Engineer: The target is a VOC domain-containing protein: MKIPVKRLDHVQICIPFGAEDEARAFYTDLLGFMEIEKPDSLKANGGLWYQVGDIELHIGVEDRDGYNSKSHPAFEVENIDEVRRYLEENGVPTKDEKPIPGVKRFSFRDPFHNRIEFLSKS

The starting antibody Fv is: VH: QITLKESGPTLVKPTQTLTLTCTVSGFSLTSHPVNWIRQPPGKALEWLGVILIKGTKFYNAAFMSRLTITKDNSKNQVVLTMNNMDPVDTATYYCARLDSIGGHPKIDYWGQGTLVTVSS VL: DIQMTQSPSSLSASVGDRVTITCKASQDVGQFLAWYQQKPGKAPKLLIYDATNRFTGVPDRFSGSGYGTDFTFTISSLQPEDIATYFCQQGWLLPYTFGQGTKLEIK

Backbone model:
């Protein structure tokens, strides 16, 4: 059987238990992502949900120490040079990624060391 | 001329709250973040936290439960508050500017620092 | 947290000597490494940022090199006014972390 996938619905990344306010400082205030209300049945679990373009980004909580992984979501953005400059002006270092023809991209880390990639296609 | 100057008490008793004010000149708090950094006598520098241009704050997790950083852009002031001081918190406290012009983040200008002694 | 290890911890050299100090990061920090000079009782002074770039007004006898985890700071011809403690700092991940320093003395 070929699994008939329609689309990516959401992605989860994680933060340390109790770090929701710091995550809001980054994802809501700095990145400008739109926080959405979690279903009542899931509110006791902690974490945050965001609408990001046509998918959701879920911020889960877990017992986390010393996170260092290459795992990451990637988001297509408009005005990527302006976006990169904005992050850098706000003290978020950015790294170039290996070139892909027709794609501008860079990566950075959130305060919990989750890797995030932004890209733009020509 | 870019300057930062720390002011506040130099002697604090254990359990008391420390409040330090950083007054900046030659740049705007709406254009540059400001860090707080301390140096215990004879030891390495320790980064405490930063307040970004729009007021977003990030703290070193080791101090996070005791720290608050605020600012007033119109007064050119950044304020560090640190609760429940202990003798191990004796250090010189610095505020320092973060500059990212051209995508090159650096802690470029530092205040002269203020020594805070915590003792009975 | 990223640990920054400097070597040596102290160093004596003569005026005119070439001085080299190394810094090792516990994980890859890319180019985001700075070098500072701190004289006794004074605030740190930025010398090198992004591993290799001299800050404004810094004499060209001061230089830096490296990428990733291994970094070198060099004074090409030591001057009497260069007596200080020198330390590195990574700026890739929060919290920013600093080396413990290298105390430089003139013989």
């Amino acid at each position: 059987m070929k699994i008939p996938v329609k689309r990516l619905d959401h992605v989860q990344i994680c933060i340390p238990f109790g770090a929701e306010d710091e995550a809001r400082a980054f994802y809501t205030d700095l990145l400008g992502f739109m926080e959405i209300e979690k279903p009542d049945s899931l509110k006791a679990n902690g974490g945050l949900w965001y609408q990001v373009g046509d998918i959701e980004l879920h911020i889960g909580v877990e017992d986390r120490d010393g996170y260092n992984s290459k795992s990451h979501p990637a988001f297509e953005v408009e005005n990527i040079d302006e976006v990169r400059r904005y992050l850098e002006e706000n003290g978020v270092p950015t790294k170039d990624e290996k070139p892909i023809p027709g794609v501008k991209r860079f990566s950075f880390r959130d305060p919990f060391h989750n890797r995030i990639e932004f890209l733009s296609k020509s | 001329q870019i300057t930062l100057k720390e002011s506040g008490p130099t002697l604090v008793k254990p359990t008391q709250t420390l409040t330090l004010t950083c007054t900046v000149s030659g740049f705007s708090l709406t254009s540059h973040p400001v860090n707080w950094i301390r140096q215990p006598p004879g030891k390495a520098l320790e980064w405490l936290g930063v307040i970004l241009i729009k007021g977003t704050k990030f703290y070193n997790a080791a101090f996070m439960s005791r720290l608050t950083i605020t600012k007033d852009n119109s007064k050119n002031q950044v304020v560090l508050t640190m609760n429940n001081m202990d003798p191990v918190d004796t250090a010189t406290y610095y505020c320092a500017r973060l500059d990212s012009i051209g995508g090159h983040p650096k802690i470029d200008y530092w205040g002269q620092g203020t020594l805070v002694t915590v003792s009975s | 947290d990223i640990q920054m290890t400097q070597s040596p911890s102290s160093l004596s050299a003569s005026v005119g000597d070439r001085v080299t100090i190394t810094c090792k990061a516990s994980q890859d920090v890319g180019q985001f490494l700075a070098w500072y000079q701190q004289k006794p009782g004074k605030a740190p002074k930025l010398l090198i940022y992004d591993a290799t770039n001299r800050f404004t007004g810094v004499p060209d006898r001061f230089s830096g090199s490296g990428y990733g985890t291994d970094f070198t700071f060099t004074i090409s011809s030591l001057q009497p006014e260069d007596i200080a403690t020198y330390f590195c700092q990574q700026g890739w991940l929060l919290p920013y972390t600093f080396g413990q320093g290298t105390k430089l003395e003139i013989k």

Analyst: Every structure and binding outcome here is predicted, not measured.

Engineer: Numbering each chain sequentially, tell me plainly whether heavy Ser100Tyr helps or harms binding.

Analyst: It harms predicted binding badly. In CDR-H3, the serine hydrogen-bonds to the backbone of target Glu88 and rests against target Glu89. Tyrosine yields no reliable pose, perhaps because its rigid ring cannot fit beside that helix. The starting design remains our template, the best so far.

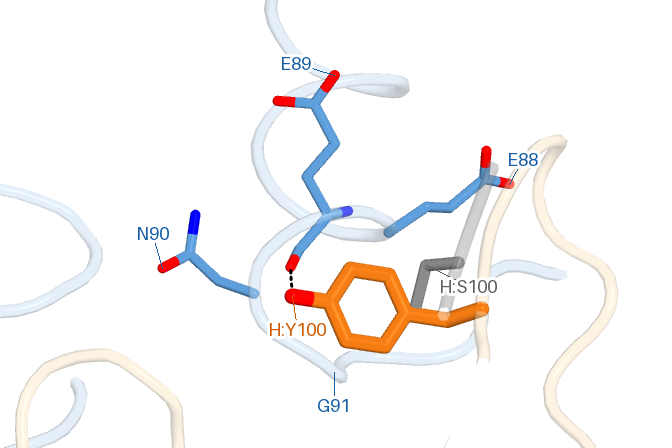
Heavy Ser100Tyr near target Glu88 and Glu89, with the old side chain gray, the new one orange and target residues blue. In every panel, a dashed line is a polar contact in that particular model; the description keeps to bonds found in a majority of the models.

Engineer: Does heavy Ser100Tyr together with light Gln27Asp give better affinity than the template has?

Analyst: No, far poorer predicted affinity. Light Gln27, in CDR-L1, only grazes target Asn68, and the double mutant cannot be placed with confidence. The aspartate fails to rescue the tyrosine, and neither is kept.

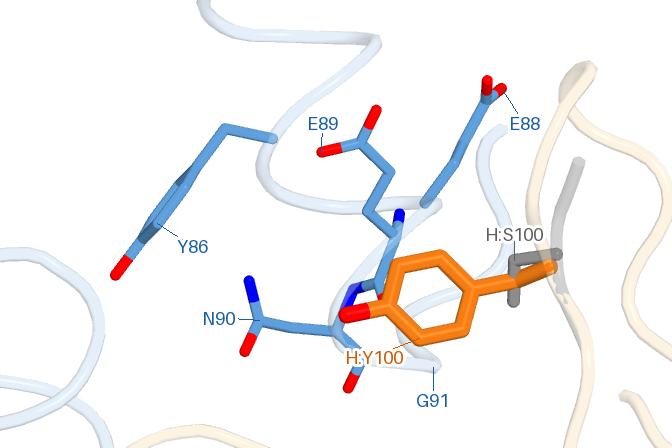
Heavy Ser100Tyr, overlaid on the template's pose, near target Glu88, Glu89 and Asn90.

Engineer: Which direction does affinity move with heavy Ile53Leu?

Analyst: Upward, in the prediction. This CDR-H2 isoleucine hardly reaches target Asn90, whereas leucine settles against it. Moving the side chain's branch outward probably improves the fit, although heavy Ser100 loses its packing with target Glu89. This becomes the template.

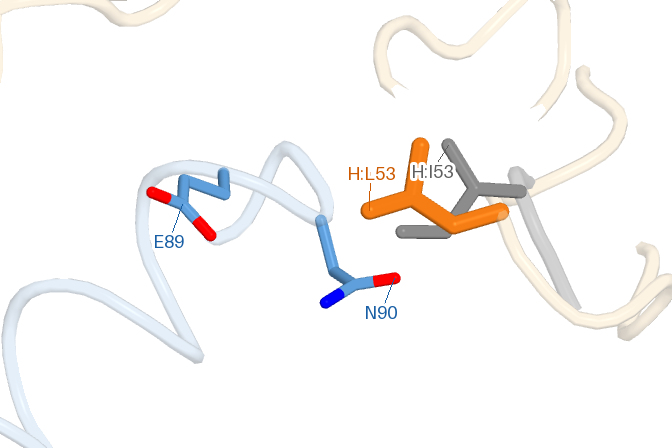
Heavy Ile53Leu beside target Glu89 and Asn90.

Engineer: Do light Asp28Trp and light Gly91Leu together help or harm?

Analyst: They harm modelled binding severely. Light Asp28 in CDR-L1 forms a salt bridge with target Lys95, and light Gly91 in CDR-L3 brushes target Pro93. With both enlarged, no dependable pose emerges. Lost charge pairing or crowding could be responsible, but this step cannot separate the mutations. Both are dropped.

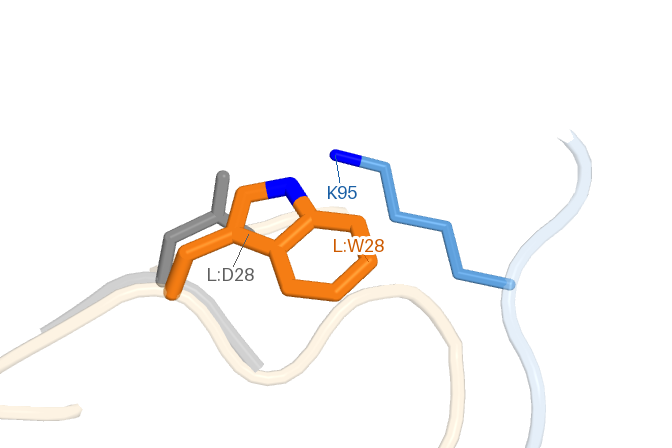
Light Asp28Trp beside target Lys95.

Engineer: Does light Trp92Asp improve on the template's affinity?

Analyst: No, computed affinity is much poorer. This CDR-L3 tryptophan lies against target Pro93, Lys95 and Arg109, and the aspartate variant has no trustworthy pose. A broad ring can cover proline and the hydrocarbon stems of lysine and arginine, which a small acid presumably cannot. Tryptophan stays.

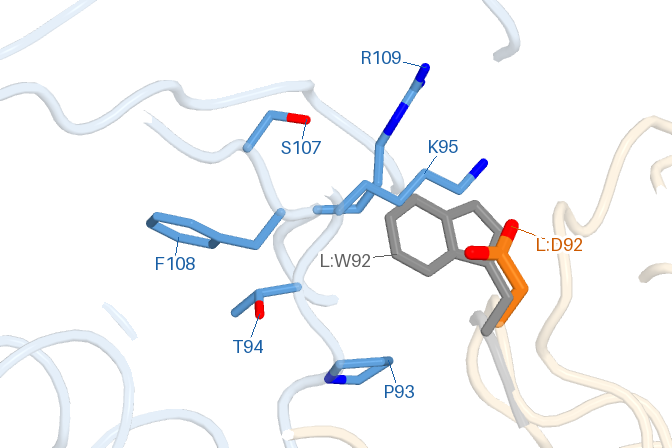
Light Trp92Asp, overlaid on the template's pose, near target Pro93, Lys95 and Arg109.

Engineer: Which way does affinity go with light Gly30Lys?

Analyst: Sharply downward, as modelled. The CDR-L1 glycine just skims target Lys95, and with lysine the binder's placement becomes uncertain. Repulsion between the two positive charges is a plausible cause. The template is unchanged.

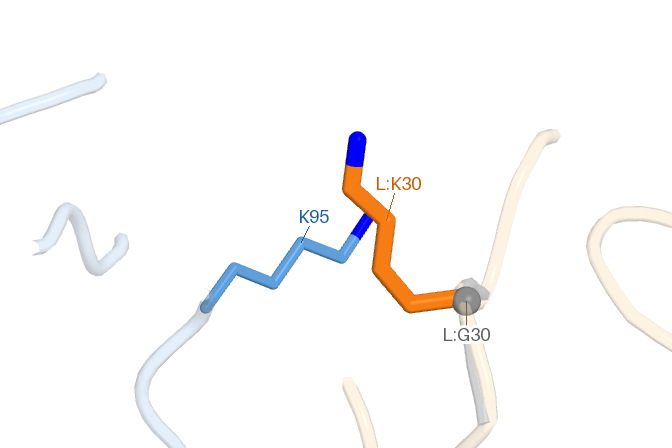
Light Gly30Lys, overlaid on the template's pose, beside target Lys95.

Engineer: Tell me whether light Gly30Tyr with light Tyr96Lys helps or harms.

Analyst: The pair helps predicted binding greatly. Light Tyr30 now lies against target Lys95, while light Lys96 in CDR-L3 grazes target Gly91, as its predecessor does, and also target Pro93. The gain comes despite losing the salt bridge from light Asp28 to target Lys95 and the contact of light Phe32 with target Thr94. An aromatic face along the target lysine's stem is an appealing explanation, but neither mutation can be credited alone. Both enter the template.

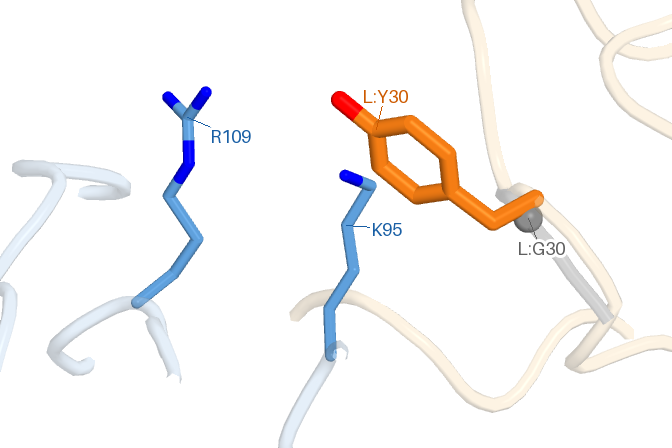
Light Gly30Tyr near target Lys95 and Arg109.

Engineer: On this new template, does light Trp92Asp give better affinity?

Analyst: No, far poorer predicted affinity again. This time aspartate forms a salt bridge with target Arg109, and light Tyr30 hydrogen-bonds to that arginine too. But the tryptophan's packing is gone, as is the backbone hydrogen bond from light Leu94 to target His113. The new polar contacts apparently cannot repay those losses, so the template stands.

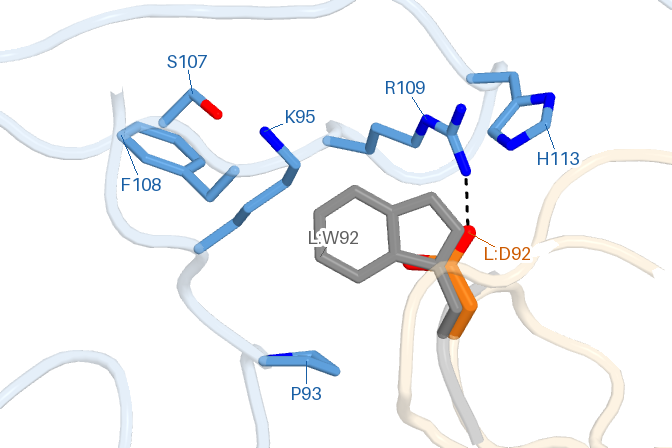
Light Trp92Asp among target Pro93, Lys95, Arg109 and His113.

Engineer: Where does affinity move with heavy Pro33Leu?

Analyst: Nowhere much; the prediction stays put. Either residue at this CDR-H1 position sits against target Asn90. Light Trp92 gains contact with target Thr94, while heavy Leu53 and Leu98 lose their packing against target Asn90 and Gly91, respectively. These shifts may cancel out. Proline is retained.

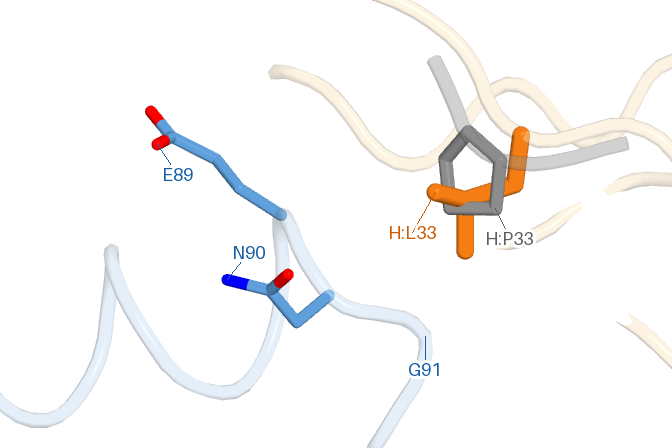
Heavy Pro33Leu near target Glu89, Asn90 and Gly91.

Engineer: Does heavy Thr56Lys help or harm?

Analyst: It harms computed binding greatly. The CDR-H2 threonine rests on target Ala25, whereas lysine reaches along that helix to form a salt bridge with target Asp29. Light Gln27 also gains a hydrogen bond to target Asn68. However, heavy Leu52 comes off target Leu30, and heavy Leu53 off target Asn90. The loop's close fit seems worth more than the charge pair, and threonine stays.

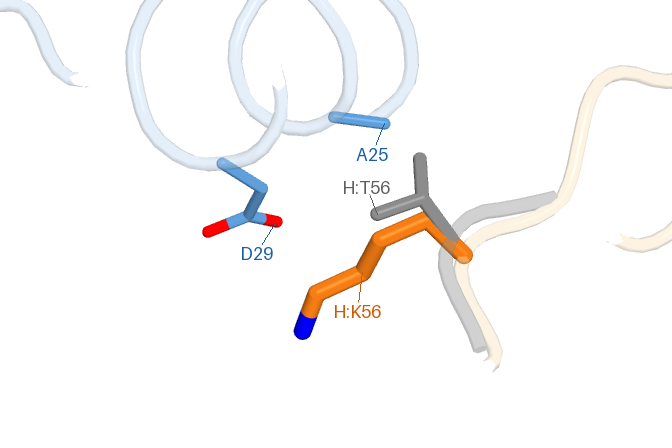
Heavy Thr56Lys beside target Ala25 and Asp29.

Engineer: Do heavy Ser100Lys and heavy Gly103His together give better affinity?

Analyst: No, about equal predicted affinity. In CDR-H3, lysine trades serine's hydrogen bond for packing against target Glu88 and Glu89. Where glycine scarcely meets target Glu88, histidine packs against and hydrogen-bonds to target Arg84 and Glu88, and its backbone bonds to that of target Thr94. Heavy Pro105 also gains contact with target Gly91 and Pro93. The contacts do not explain the lack of improvement. Neither mutation is carried forward.

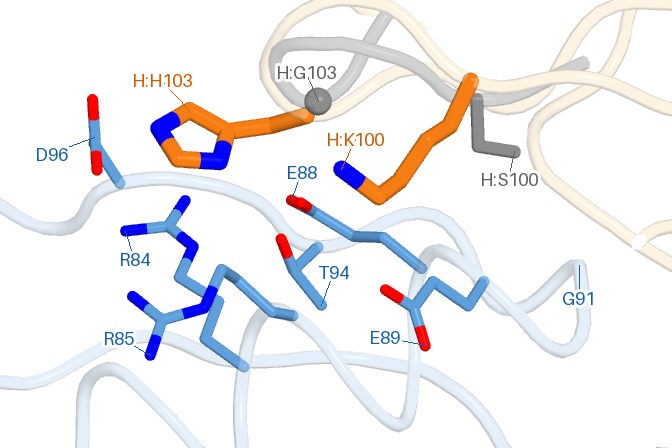
Heavy Gly103His and Ser100Lys near target Arg84, Glu88, Glu89 and Thr94.

Engineer: Which direction does heavy Phe58Val take affinity?

Analyst: Steeply downward, by prediction. This CDR-H2 phenylalanine covers target Ala25, Phe26 and Pro111, while valine holds no consistent contact. It is probably too short to reach that hydrophobic patch. The template keeps the ring.

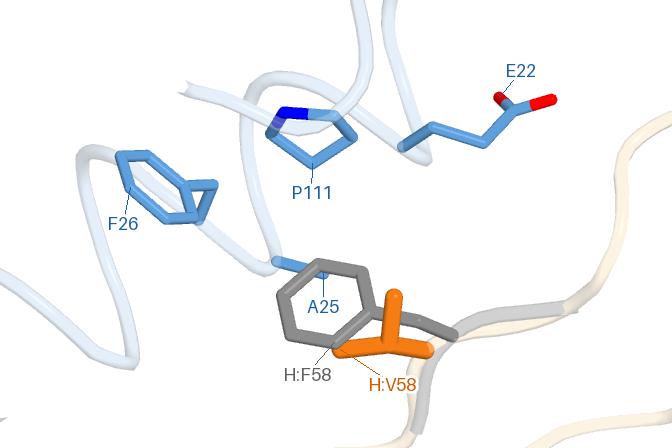
Heavy Phe58Val near target Glu22, Ala25, Phe26 and Pro111.

Engineer: Plainly, does light Leu94Tyr help or harm?

Analyst: It harms modelled binding badly. This CDR-L3 position keeps its backbone hydrogen bond to target His113, and tyrosine adds contact with target Pro111, but heavy Leu53 loses its packing against target Asn90. The ring may nudge the interface out of place, though the contacts hardly account for so large a drop. Leucine remains.

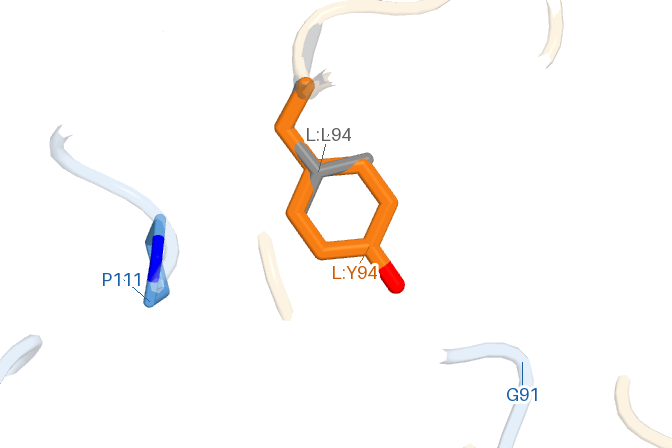
Light Leu94Tyr near target Gly91 and Pro111.

Engineer: Does light Trp92Pro give better affinity than the template has?

Analyst: No, expected affinity is far poorer. Without the ring spanning target Pro93, Lys95 and Arg109, no convincing pose appears. Proline offers much less surface and may also distort CDR-L3. Like the aspartate steps, this suggests the large ring matters, and it stays.

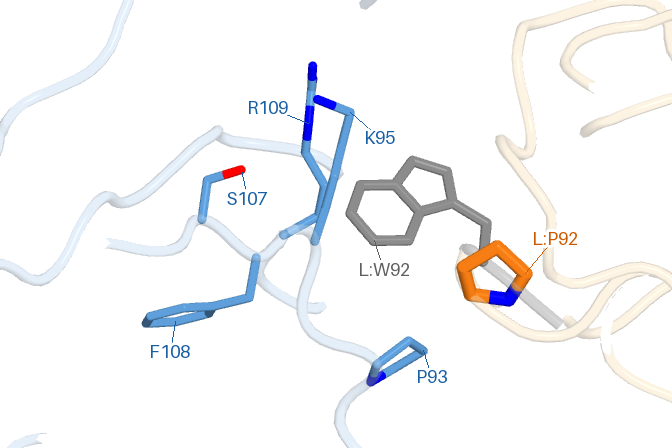
Light Trp92Pro, overlaid on the template's pose, near target Pro93, Lys95 and Arg109.

Engineer: Which way does affinity move with heavy Leu98Ile?

Analyst: Upward, as computed. The CDR-H3 leucine presses on target Gly91, which isoleucine only brushes. Elsewhere, heavy Leu53 gains a backbone hydrogen bond to target Asn90, and heavy His104 packs against and hydrogen-bonds to target Glu88, while heavy Ser100 loses its bond to that residue's backbone. The benefit looks indirect, as though isoleucine lets neighbouring residues settle better. This becomes the template.

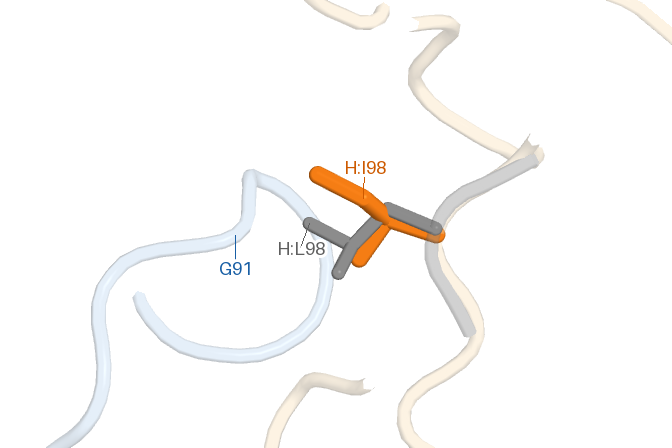
Heavy Leu98Ile beside target Gly91.

Engineer: Does heavy Leu52Tyr help or harm?

Analyst: It harms predicted binding severely. The CDR-H2 leucine spans target Leu30 and Asn90. Tyrosine instead lies against target Asn90 and Gly91, hydrogen-bonding to the asparagine's backbone, and heavy Ser100 regains its bond to target Glu88. Meanwhile heavy Pro33 comes off target Asn90, and heavy Leu53 loses both its bond to that residue and its packing with target Glu89. The larger ring probably displaces its neighbours. It is not kept.

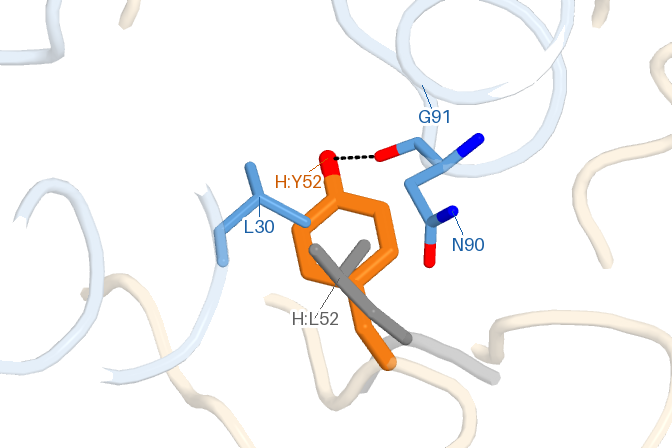
Heavy Leu52Tyr near target Leu30, Asn90 and Gly91.

Engineer: Which design is best overall?

Analyst: The one with heavy Ile53Leu and Leu98Ile plus light Gly30Tyr and Tyr96Lys. Its interface is confidently modelled, and it is predicted to bind far better than the start: VH: QITLKESGPTLVKPTQTLTLTCTVSGFSLTSHPVNWIRQPPGKALEWLGVILLKGTKFYNAAFMSRLTITKDNSKNQVVLTMNNMDPVDTATYYCARIDSIGGHPKIDYWGQGTLVTVSS VL: DIQMTQSPSSLSASVGDRVTITCKASQDVYQFLAWYQQKPGKAPKLLIYDATNRFTGVPDRFSGSGYGTDFTFTISSLQPEDIATYFCQQGWLLPKTFGQGTKLEIK

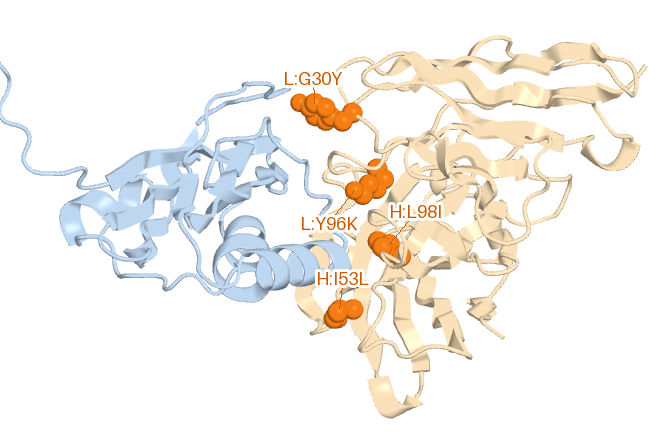
The final complex, with the target pale blue, the binder pale orange and side chains that differ from the start as orange spheres.

Engineer: What does this target want from a binder?

Analyst: The predictions favor aromatic cover on two patches. Light Trp92 spreads over target Pro93, Lys95 and Arg109, and heavy Phe58 over target Ala25, Phe26 and Pro111. Light Tyr30 against target Lys95 is also favored, at least when paired with light Lys96.

Around target Glu88 to Gly91, they favor well-fitted aliphatic side chains: leucine at heavy 52 and 53, and isoleucine at heavy 98. Hydrogen bonds complete the site, from heavy His104 to target Glu88, and from the backbones of heavy Leu53 and light Leu94 to target Asn90 and His113, respectively.

They argue against shrinking light Trp92 or heavy Phe58, placing tyrosine at heavy 52, heavy 100 or light 94, and placing lysine at light 30 or heavy 56. In these models, an extra salt bridge is a poor trade when it costs close packing.